# Binding a DinB-like protein, one candidate at a time

The target is a DinB-like domain-containing protein from Flavobacterium, possibly just one domain of it.

Target sequence: MDKNIATELDKAMQETISLISSANESDINKVPFKGSWTAAQTARHLIKAGNGMAEMFSTEAPKANREADEKASELKEMLLDFDLKMNSPDFIVPEDKQYNKKELITGTESIRSQTVEVLRNAQLDEIPETEDDNPLKGYTKLELLHFAVYHTQRHNRQIRNILNAL

Its site spans helices and loops, mixing hydrophobic side chains with charged and polar groups. The binder is an 84-residue miniprotein.

Starting design: MNKYEEIRAYFKRFSKNDLGGPPDSAFLQGFSNVYADEFTKEERKQLLKKALEELENAKTPEEKKKAIQKIRLIRMAMILLYLN

This is the structural model for those sequences.
């Protein structure tokens, strides 16, 4: 079971790379309509979200005293419900910046490779210790792996929609 | 209705749910809109701080469940706000 979810993460990150690779430098930096991120900004967001993920999986943490996947379905329903959106002024608009295609591909490949490697031996029933204001506090590593899959899948759909709207 | 009365109604309704599984999607959207649109960043921090204190001070299983459900709902809204 755990191997299946790690395979889904690998697959989701490979899709991110494929989507960015399929478009030229100009298109990945093009805003499809007012208020939207570019494909490059969305891929950059995934890279930022993925930084530190391998370290989190490889860092020893206390064992959960519950089923390790207990909360995975709530993450899935939340992240894959594409009508569920926030329009808060607190959302940070990504930097108004042109991104290098090769750097996005390389950065995503680096995170994918490092994460897949550490997942081979990760103890997924552990709960990482984080600050109280971390939105993901209290989830097991298995649930965080599920989160990473759904979060990546959500933004891959966004990237695809952006590129199709150009 | 003032924003604290409104958000307490959401907490009360969610506290009746069994531990486990996500809330109804329309319910979560409604809560998250009030949380994000009506509360300042500092006020949102205080909501979580208070809920964590309620859990720490809970003396009955019912009080503990209520605090846990409040924390869950707040953190789901935090996820929608910051990691989308």
């Amino acid at each position: 079971m755990d191997k299946n979810i790690a395979t889904e993460l690998d697959k989701a990150m490979q899709e991110t790379i494929s989507l960015i690779s399929s478009a030229n430098e100009s298109d990945i930096n093009k805003v499809p309509f007012k208020g939207s991120w570019t494909a490059a900004q969305t891929a950059r967001h995934l890279i930022k979200a993925g930084n530190g993920m391998a370290e989190m999986f490889s860092t020893e943490a206390p064992k959960a005293n519950r089923e390790a996947d207990e909360k995975a379905s709530e993450l899935k329903e939340m992240l894959l419900d594409f009508d569920l959106k926030m329009n808060s002024p607190d959302f940070i608009v990504p930097e108004d910046k042109q991104y290098n295609k090769k750097e996005l591909i390389t950065g995503t490949e680096s995170i994918r490779s490092q994460t897949v490697e550490v997942l081979r031996n990760a103890q997924l029933d552990e709960i990482p210790e984080t600050e109280d204001d971390n939105p993901l506090k209290g989830y097991t590593k298995l649930e965080l792996l599920h989160f990473a899959v759904y979060h990546t899948q959500r933004h891959n759909r966004q990237i695809r929609n952006i590129l199709n709207a150009l | 209705m003032n924003k604290y009365e409104e958000i307490r109604a959401y907490f009360k309704r969610f506290s009746k749910n069994d531990l486990g599984g996500p809330p109804d999607s329309a319910f979560l959207q409604g809560f998250s809109n009030v949380y994000a649109d009506e509360f300042t960043k500092e006020e949102r921090k205080q909501l979580l701080k208070k809920a964590l204190e309620e859990l720490e001070n809970a003396k009955t299983p019912e009080e503990k469940k209520k605090a846990i459900q409040k924390i869950r709902l707040i953190r789901m809204a935090m996820i929608l706000l910051y990691l989308n």

All structures and binding changes here come from computation, not experiment. Each candidate makes substitutions in the working design, the best binder so far, and is compared with it.

## Candidate 1

Problem: Binder Ser32, in helix 2, rests against target Met86. Is predicted binding stronger or weaker with Ser32→Asp?

Solution: Much weaker, and no reliable binding pose emerges. A charge probably sits poorly against the nonpolar methionine.

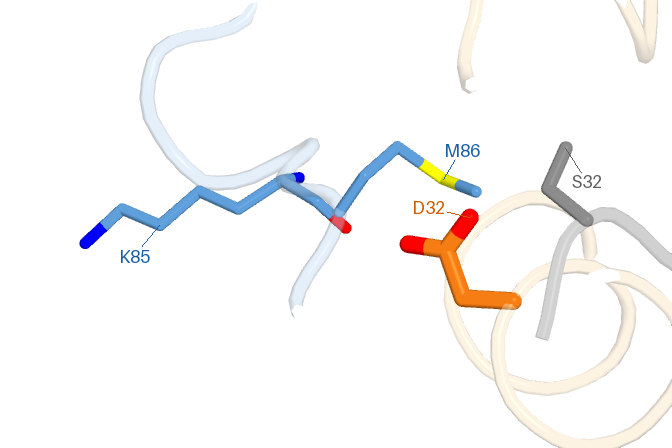
Ser32→Asp near target Lys85 and Met86, with the old side chain gray, the new one orange and target residues blue. Each close-up shows one of several predicted models, with close polar atoms joined by dashes; the description keeps to bonds found in a majority of the models.

## Candidate 2

Problem: Binder Leu52 contacts target Asp132, Arg72 forms a salt bridge with target Glu74, and Tyr82 grazes target Phe91. Determine whether predicted binding rises after Leu52→Phe + Arg72→Leu + Tyr82→Ala.

Solution: No, it falls sharply, leaving the pose uncertain. Leucine cannot keep the salt bridge, but any of the three could be responsible.

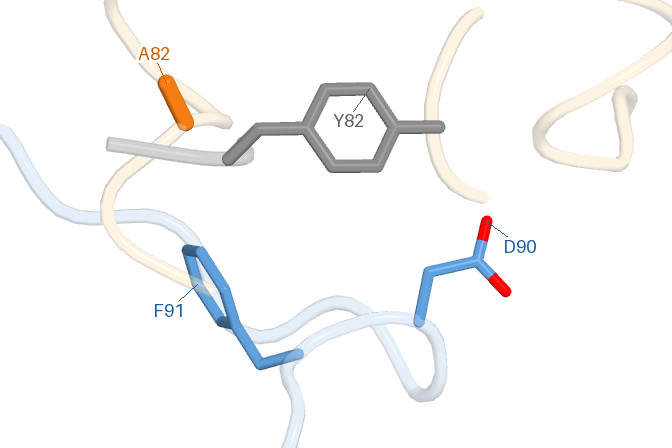
Tyr82→Ala near target Asp90 and Phe91.

## Candidate 3

Problem: In binder helix 4, Met78 touches target Asp133 and Pro135, and Ile79 touches target Met78, Pro135 and Leu136. Binder Leu83 meets target Leu136 and Phe147, its backbone hydrogen-bonding to His151. What does Met78→Phe + Ile79→Leu + Leu83→Phe do to predicted affinity?

Solution: It greatly reduces it, and no dependable pose remains. All three stay hydrophobic, so size or shape may be the obstacle.

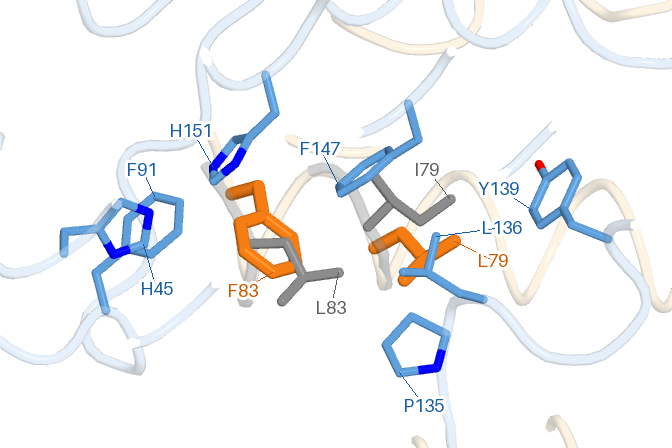
Leu83→Phe and Ile79→Leu near target Pro135, Leu136, Phe147 and His151.

## Candidate 4

Problem: Binder Leu52, in helix 3, lies against target Asp132. Does Leu52→Phe alone make predicted binding stronger or weaker?

Solution: Weaker, with an uncertain pose. The ring may be too bulky here, which could explain part of candidate 2's larger drop.

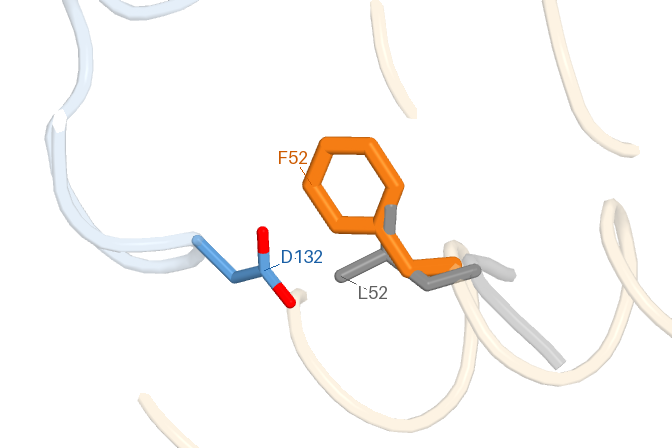
Leu52→Phe near target Asp132.

## Candidate 5

Problem: Binder Gln29 touches target Leu84 and hydrogen-bonds to target Lys85's backbone. Binder Arg72 pairs with target Glu74, and Tyr82 brushes target Phe91. Determine whether predicted binding rises after Gln29→His + Arg72→Gln + Tyr82→His.

Solution: No, it drops steeply, without a settled pose. Losing the salt bridge again is a plausible cause, though it is not isolated.

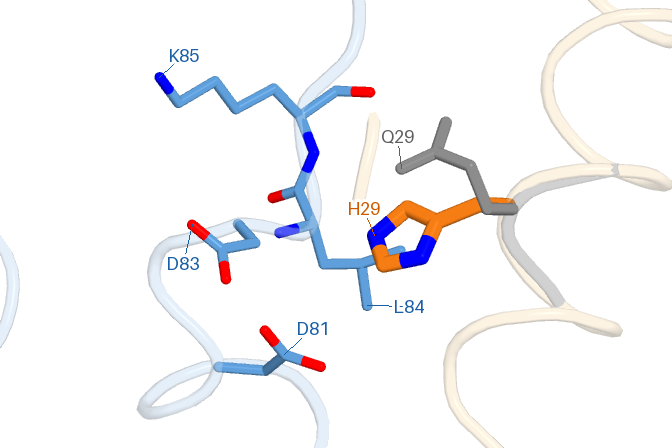
Gln29→His near target Asp81, Leu84 and Lys85.

## Candidate 6

Problem: Binder Arg75, in helix 4, hydrogen-bonds to target Asp132's backbone and leans on target Lys137. How does Arg75→Ala affect predicted affinity?

Solution: It reduces it greatly, and the pose becomes unreliable. Alanine lacks arginine's reach and side-chain hydrogen-bond donors, which probably secure this target loop.

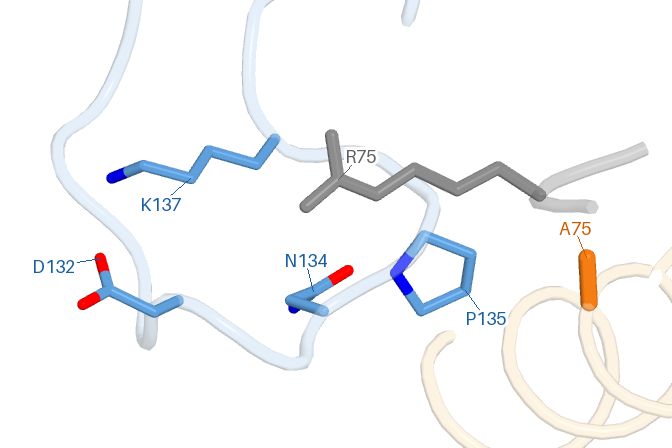
Arg75→Ala near target Asp132 and Lys137.

## Candidate 7

Problem: Binder Arg44 forms a salt bridge with target Asp90. Binder Ile79 contacts target Met78, Pro135 and Leu136, while Leu80 contacts target Met78, Leu84 and Met86. Is predicted binding stronger or weaker with Arg44→Leu + Ile79→Glu + Leu80→Ile?

Solution: Far weaker, with no convincing pose. Burying glutamate among hydrophobic residues is likely costly, although the other substitutions may contribute.

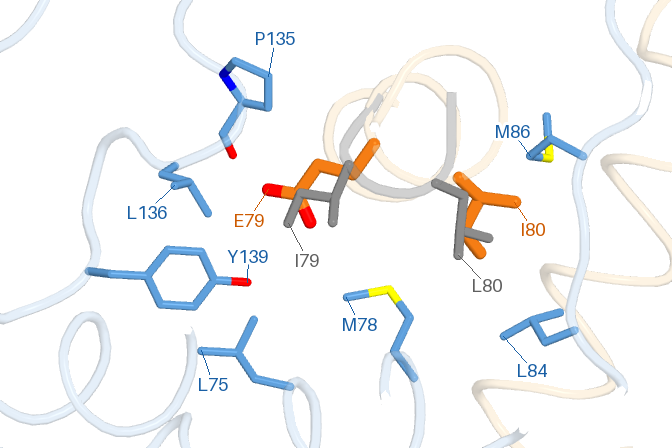
Ile79→Glu and Leu80→Ile near target Met78, Leu84, Met86 and Leu136.

## Candidate 8

Problem: Binder Met78 meets target Asp133 and Pro135; Leu80 meets target Met78, Leu84 and Met86; and Leu81 meets target Met86 and Phe91. Determine whether predicted binding rises after Met78→Phe + Leu80→Ile + Leu81→Met.

Solution: No, it plunges, and the pose is unresolved. As in candidate 3, hydrophobicity alone seems insufficient for helix 4.

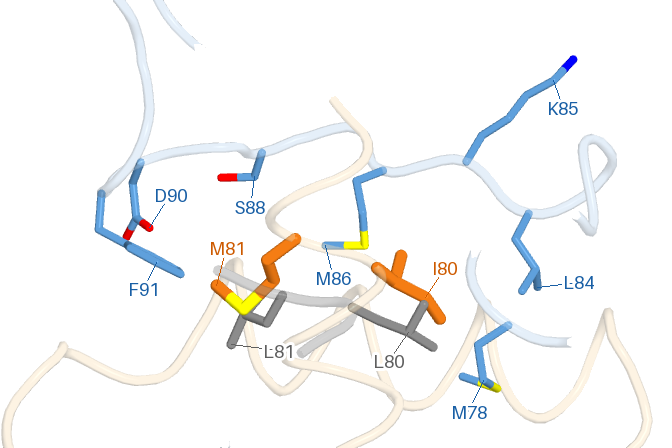
Leu80→Ile and Leu81→Met near target Met78, Leu84, Met86 and Phe91.

## Candidate 9

Problem: Binder Tyr82, in helix 4, makes only glancing contact with target Phe91. What does Tyr82→Met do to predicted affinity?

Solution: It raises it, and this becomes the working design. Met82 packs against target Pro135, perhaps because a flexible nonpolar chain fits where the ring does not. The gain comes despite the loss of binder Arg44's salt bridge to target Asp90.

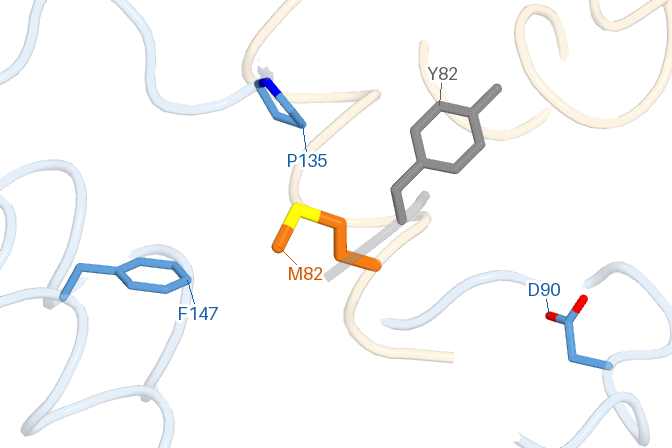
Tyr82→Met near target Asp90, Pro135 and Phe147.

## Candidate 10

Problem: Binder Asn33, in helix 2, skims target Lys85, Met86 and Asn87. Is predicted binding stronger or weaker with Asn33→Gly?

Solution: Much weaker, with no trustworthy pose. Such light contacts hardly explain this; glycine may destabilize the helix.

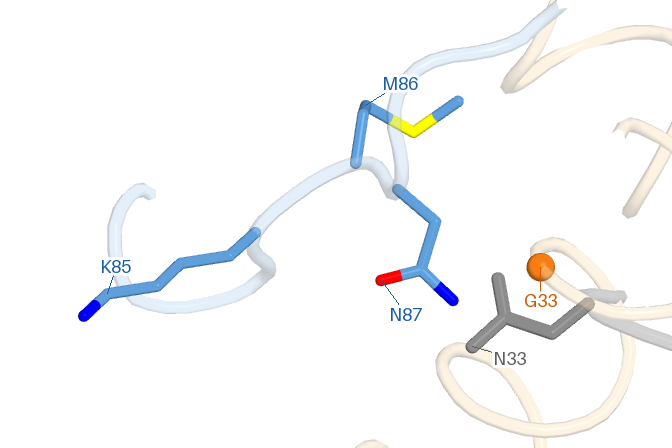
Asn33→Gly near target Lys85, Met86 and Asn87.

## Candidate 11

Problem: Binder Met76 touches target Met78, and Ile79 touches target Met78, Pro135 and Leu136. Binder Leu83 now rests on target Leu79 and Arg154. Determine whether predicted binding rises after Met76→Tyr + Ile79→Val + Leu83→Asp.

Solution: No, it falls a long way, leaving the pose in doubt. Added bulk, reduced packing or a buried charge could each be responsible.

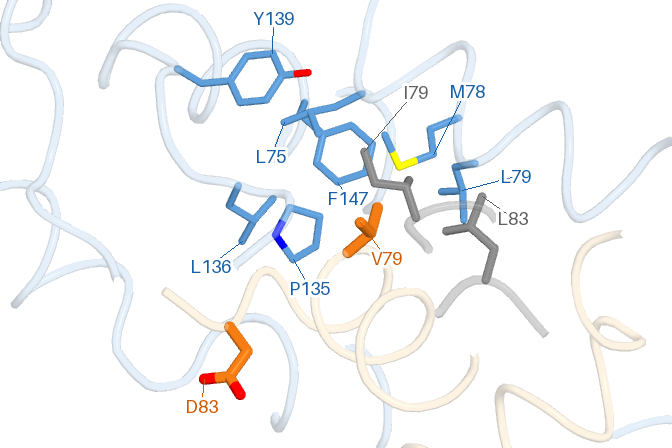
Ile79→Val and Leu83→Asp near target Met78, Leu79, Leu136 and Phe147.

## Candidate 12

Problem: Binder Pro22, in a loop, contacts target Glu74. Binder Leu83 contacts target Leu79 and Arg154, and the terminal Asn84 grazes target Trp37 and Ile92. How does Pro22→Met + Leu83→Ala + Asn84→Gln affect predicted affinity?

Solution: It raises it greatly, and all three enter the working design. Met22 touches target Glu74 and Glu77, Ala83 meets target Phe147, and Gln84 meets target Met86. The backbones of Ala83 and Gln84 both hydrogen-bond to target His155, while binder Met82 gains target Leu136 and Phe147. Smaller alanine may let the helix end sit closer, but credit cannot be divided.

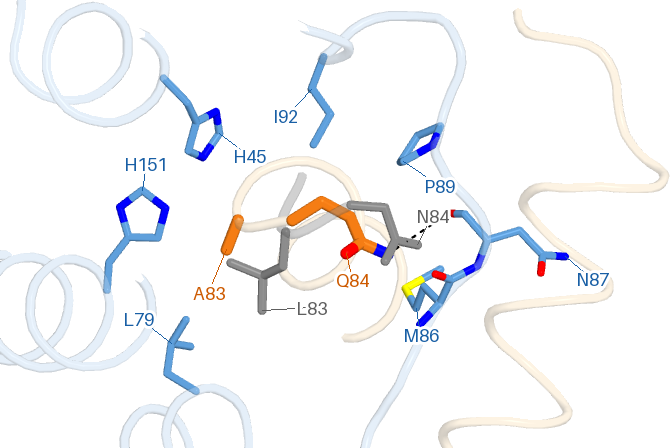
Asn84→Gln and Leu83→Ala near target Leu79, Met86, Ile92 and His151.

## Candidate 13

Problem: Binder Asn33 now hydrogen-bonds to target Asn87's backbone. Binder Leu80 contacts target Met78, Leu84 and Met86, and Leu81 contacts target Met86, Pro89 and Phe91. Is predicted binding stronger or weaker with Asn33→Asp + Leu80→Val + Leu81→Met?

Solution: Weaker. Asp33 has no lasting contact, Val80 keeps only target Met86, and Met81 just brushes target Ser88. Binder Ser32 also loses target Met86. Together, the substitutions appear to loosen the hold on this loop.

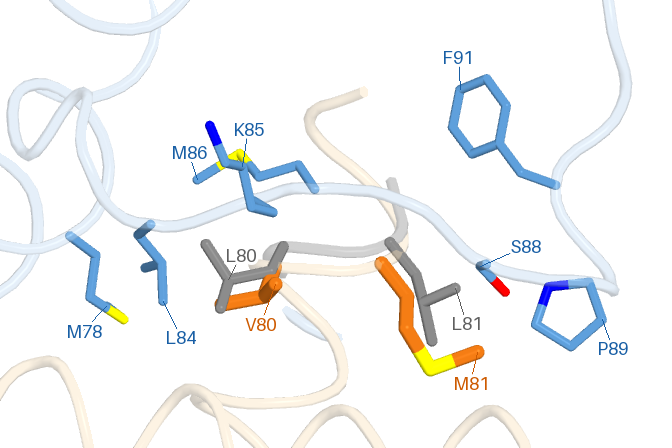
Leu80→Val and Leu81→Met near target Met78, Leu84, Met86 and Phe91.

## Candidate 14

Problem: Binder Met76, in helix 4, lies against target Met78. Determine whether predicted binding rises after Met76→Leu.

Solution: No, it stays about flat, so the working design keeps methionine. Leucine makes the same contact, probably because it is similarly sized and nonpolar.

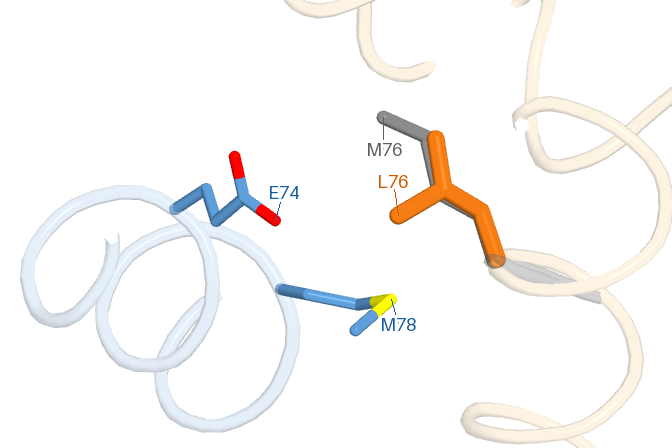
Met76→Leu near target Glu74 and Met78.

## Candidate 15

Problem: Binder Arg44 now grazes target Phe91, and Leu81 contacts target Met86, Pro89 and Phe91. Binder Gln84 touches target Met86, its backbone bonding to His155. What does Arg44→Met + Leu81→Tyr + Gln84→Glu do to predicted affinity?

Solution: It reduces it sharply, and no firm pose emerges. Tyrosine may crowd the loop, or glutamate may sit poorly beside target Met86.

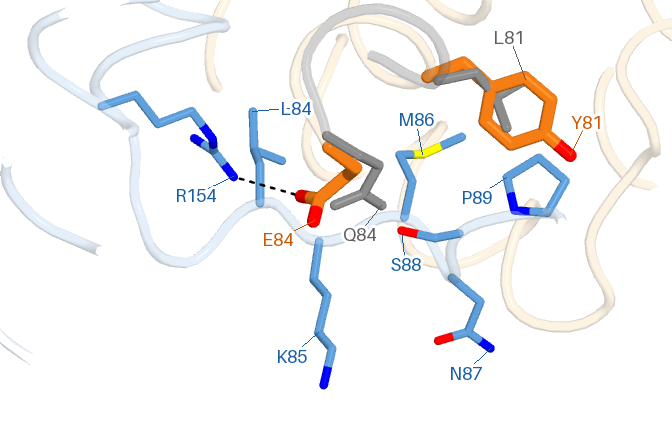
Gln84→Glu and Leu81→Tyr near target Met86, Pro89 and Arg154.

## Candidate 16

Problem: Binder Arg75 holds target Asp132 and Lys137; Leu81 meets target Met86, Pro89 and Phe91; and Met82 meets target Pro135, Leu136 and Phe147. Is predicted binding stronger or weaker with Arg75→Ala + Leu81→Tyr + Met82→Ser?

Solution: Far weaker, with no credible pose. Arg75→Ala is damaging alone in candidate 6, and small, polar serine probably forfeits packing too.

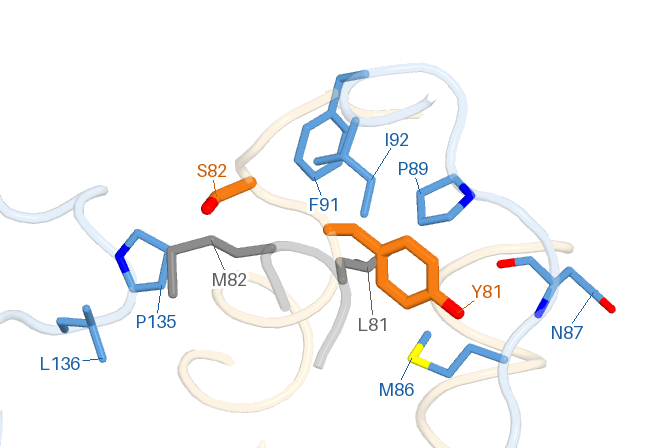
Leu81→Tyr and Met82→Ser near target Met86, Phe91, Pro135 and Leu136.

## What this target wants

Candidate 12 is the best overall, carrying Pro22→Met + Tyr82→Met + Leu83→Ala + Asn84→Gln. Its interface is confidently modelled, and its predicted binding far exceeds the starting design's.

Final design: MNKYEEIRAYFKRFSKNDLGGMPDSAFLQGFSNVYADEFTKEERKQLLKKALEELENAKTPEEKKKAIQKIRLIRMAMILLMAQ

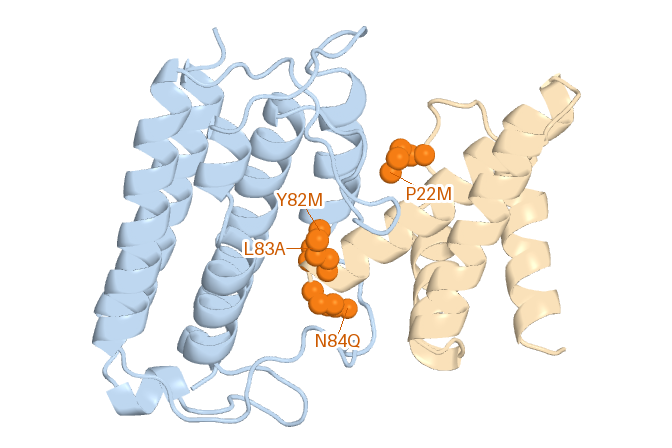
The final complex, with the target pale blue, the binder pale orange and side chains that differ from the start as orange spheres.

The predictions favor a closely fitted, nonpolar helix 4. Binder Met78, Ile79 and Met82 cover target Pro135, with the latter two reaching Leu136, while binder Leu80 and Leu81 cover target Met86 and its neighbors. Position 76 accepts methionine or leucine. Binder Ala83 and Gln84, favored as a set with Met22, present their backbones to target His155.

Around this core, the predictions favor binder Arg75 at target Asp132's backbone, Leu52 beside it, and uncharged Ser32 and Asn33 along the target's Met86 loop. Binder Gln29 and Arg72 supply further polar contacts, though neither is changed alone.

The clearest things to avoid are aspartate at binder position 32, glycine at 33, phenylalanine at 52 and alanine at 75. New aromatic rings or acidic side chains along helix 4 also fare poorly in the predictions, though that evidence comes only from combined substitutions.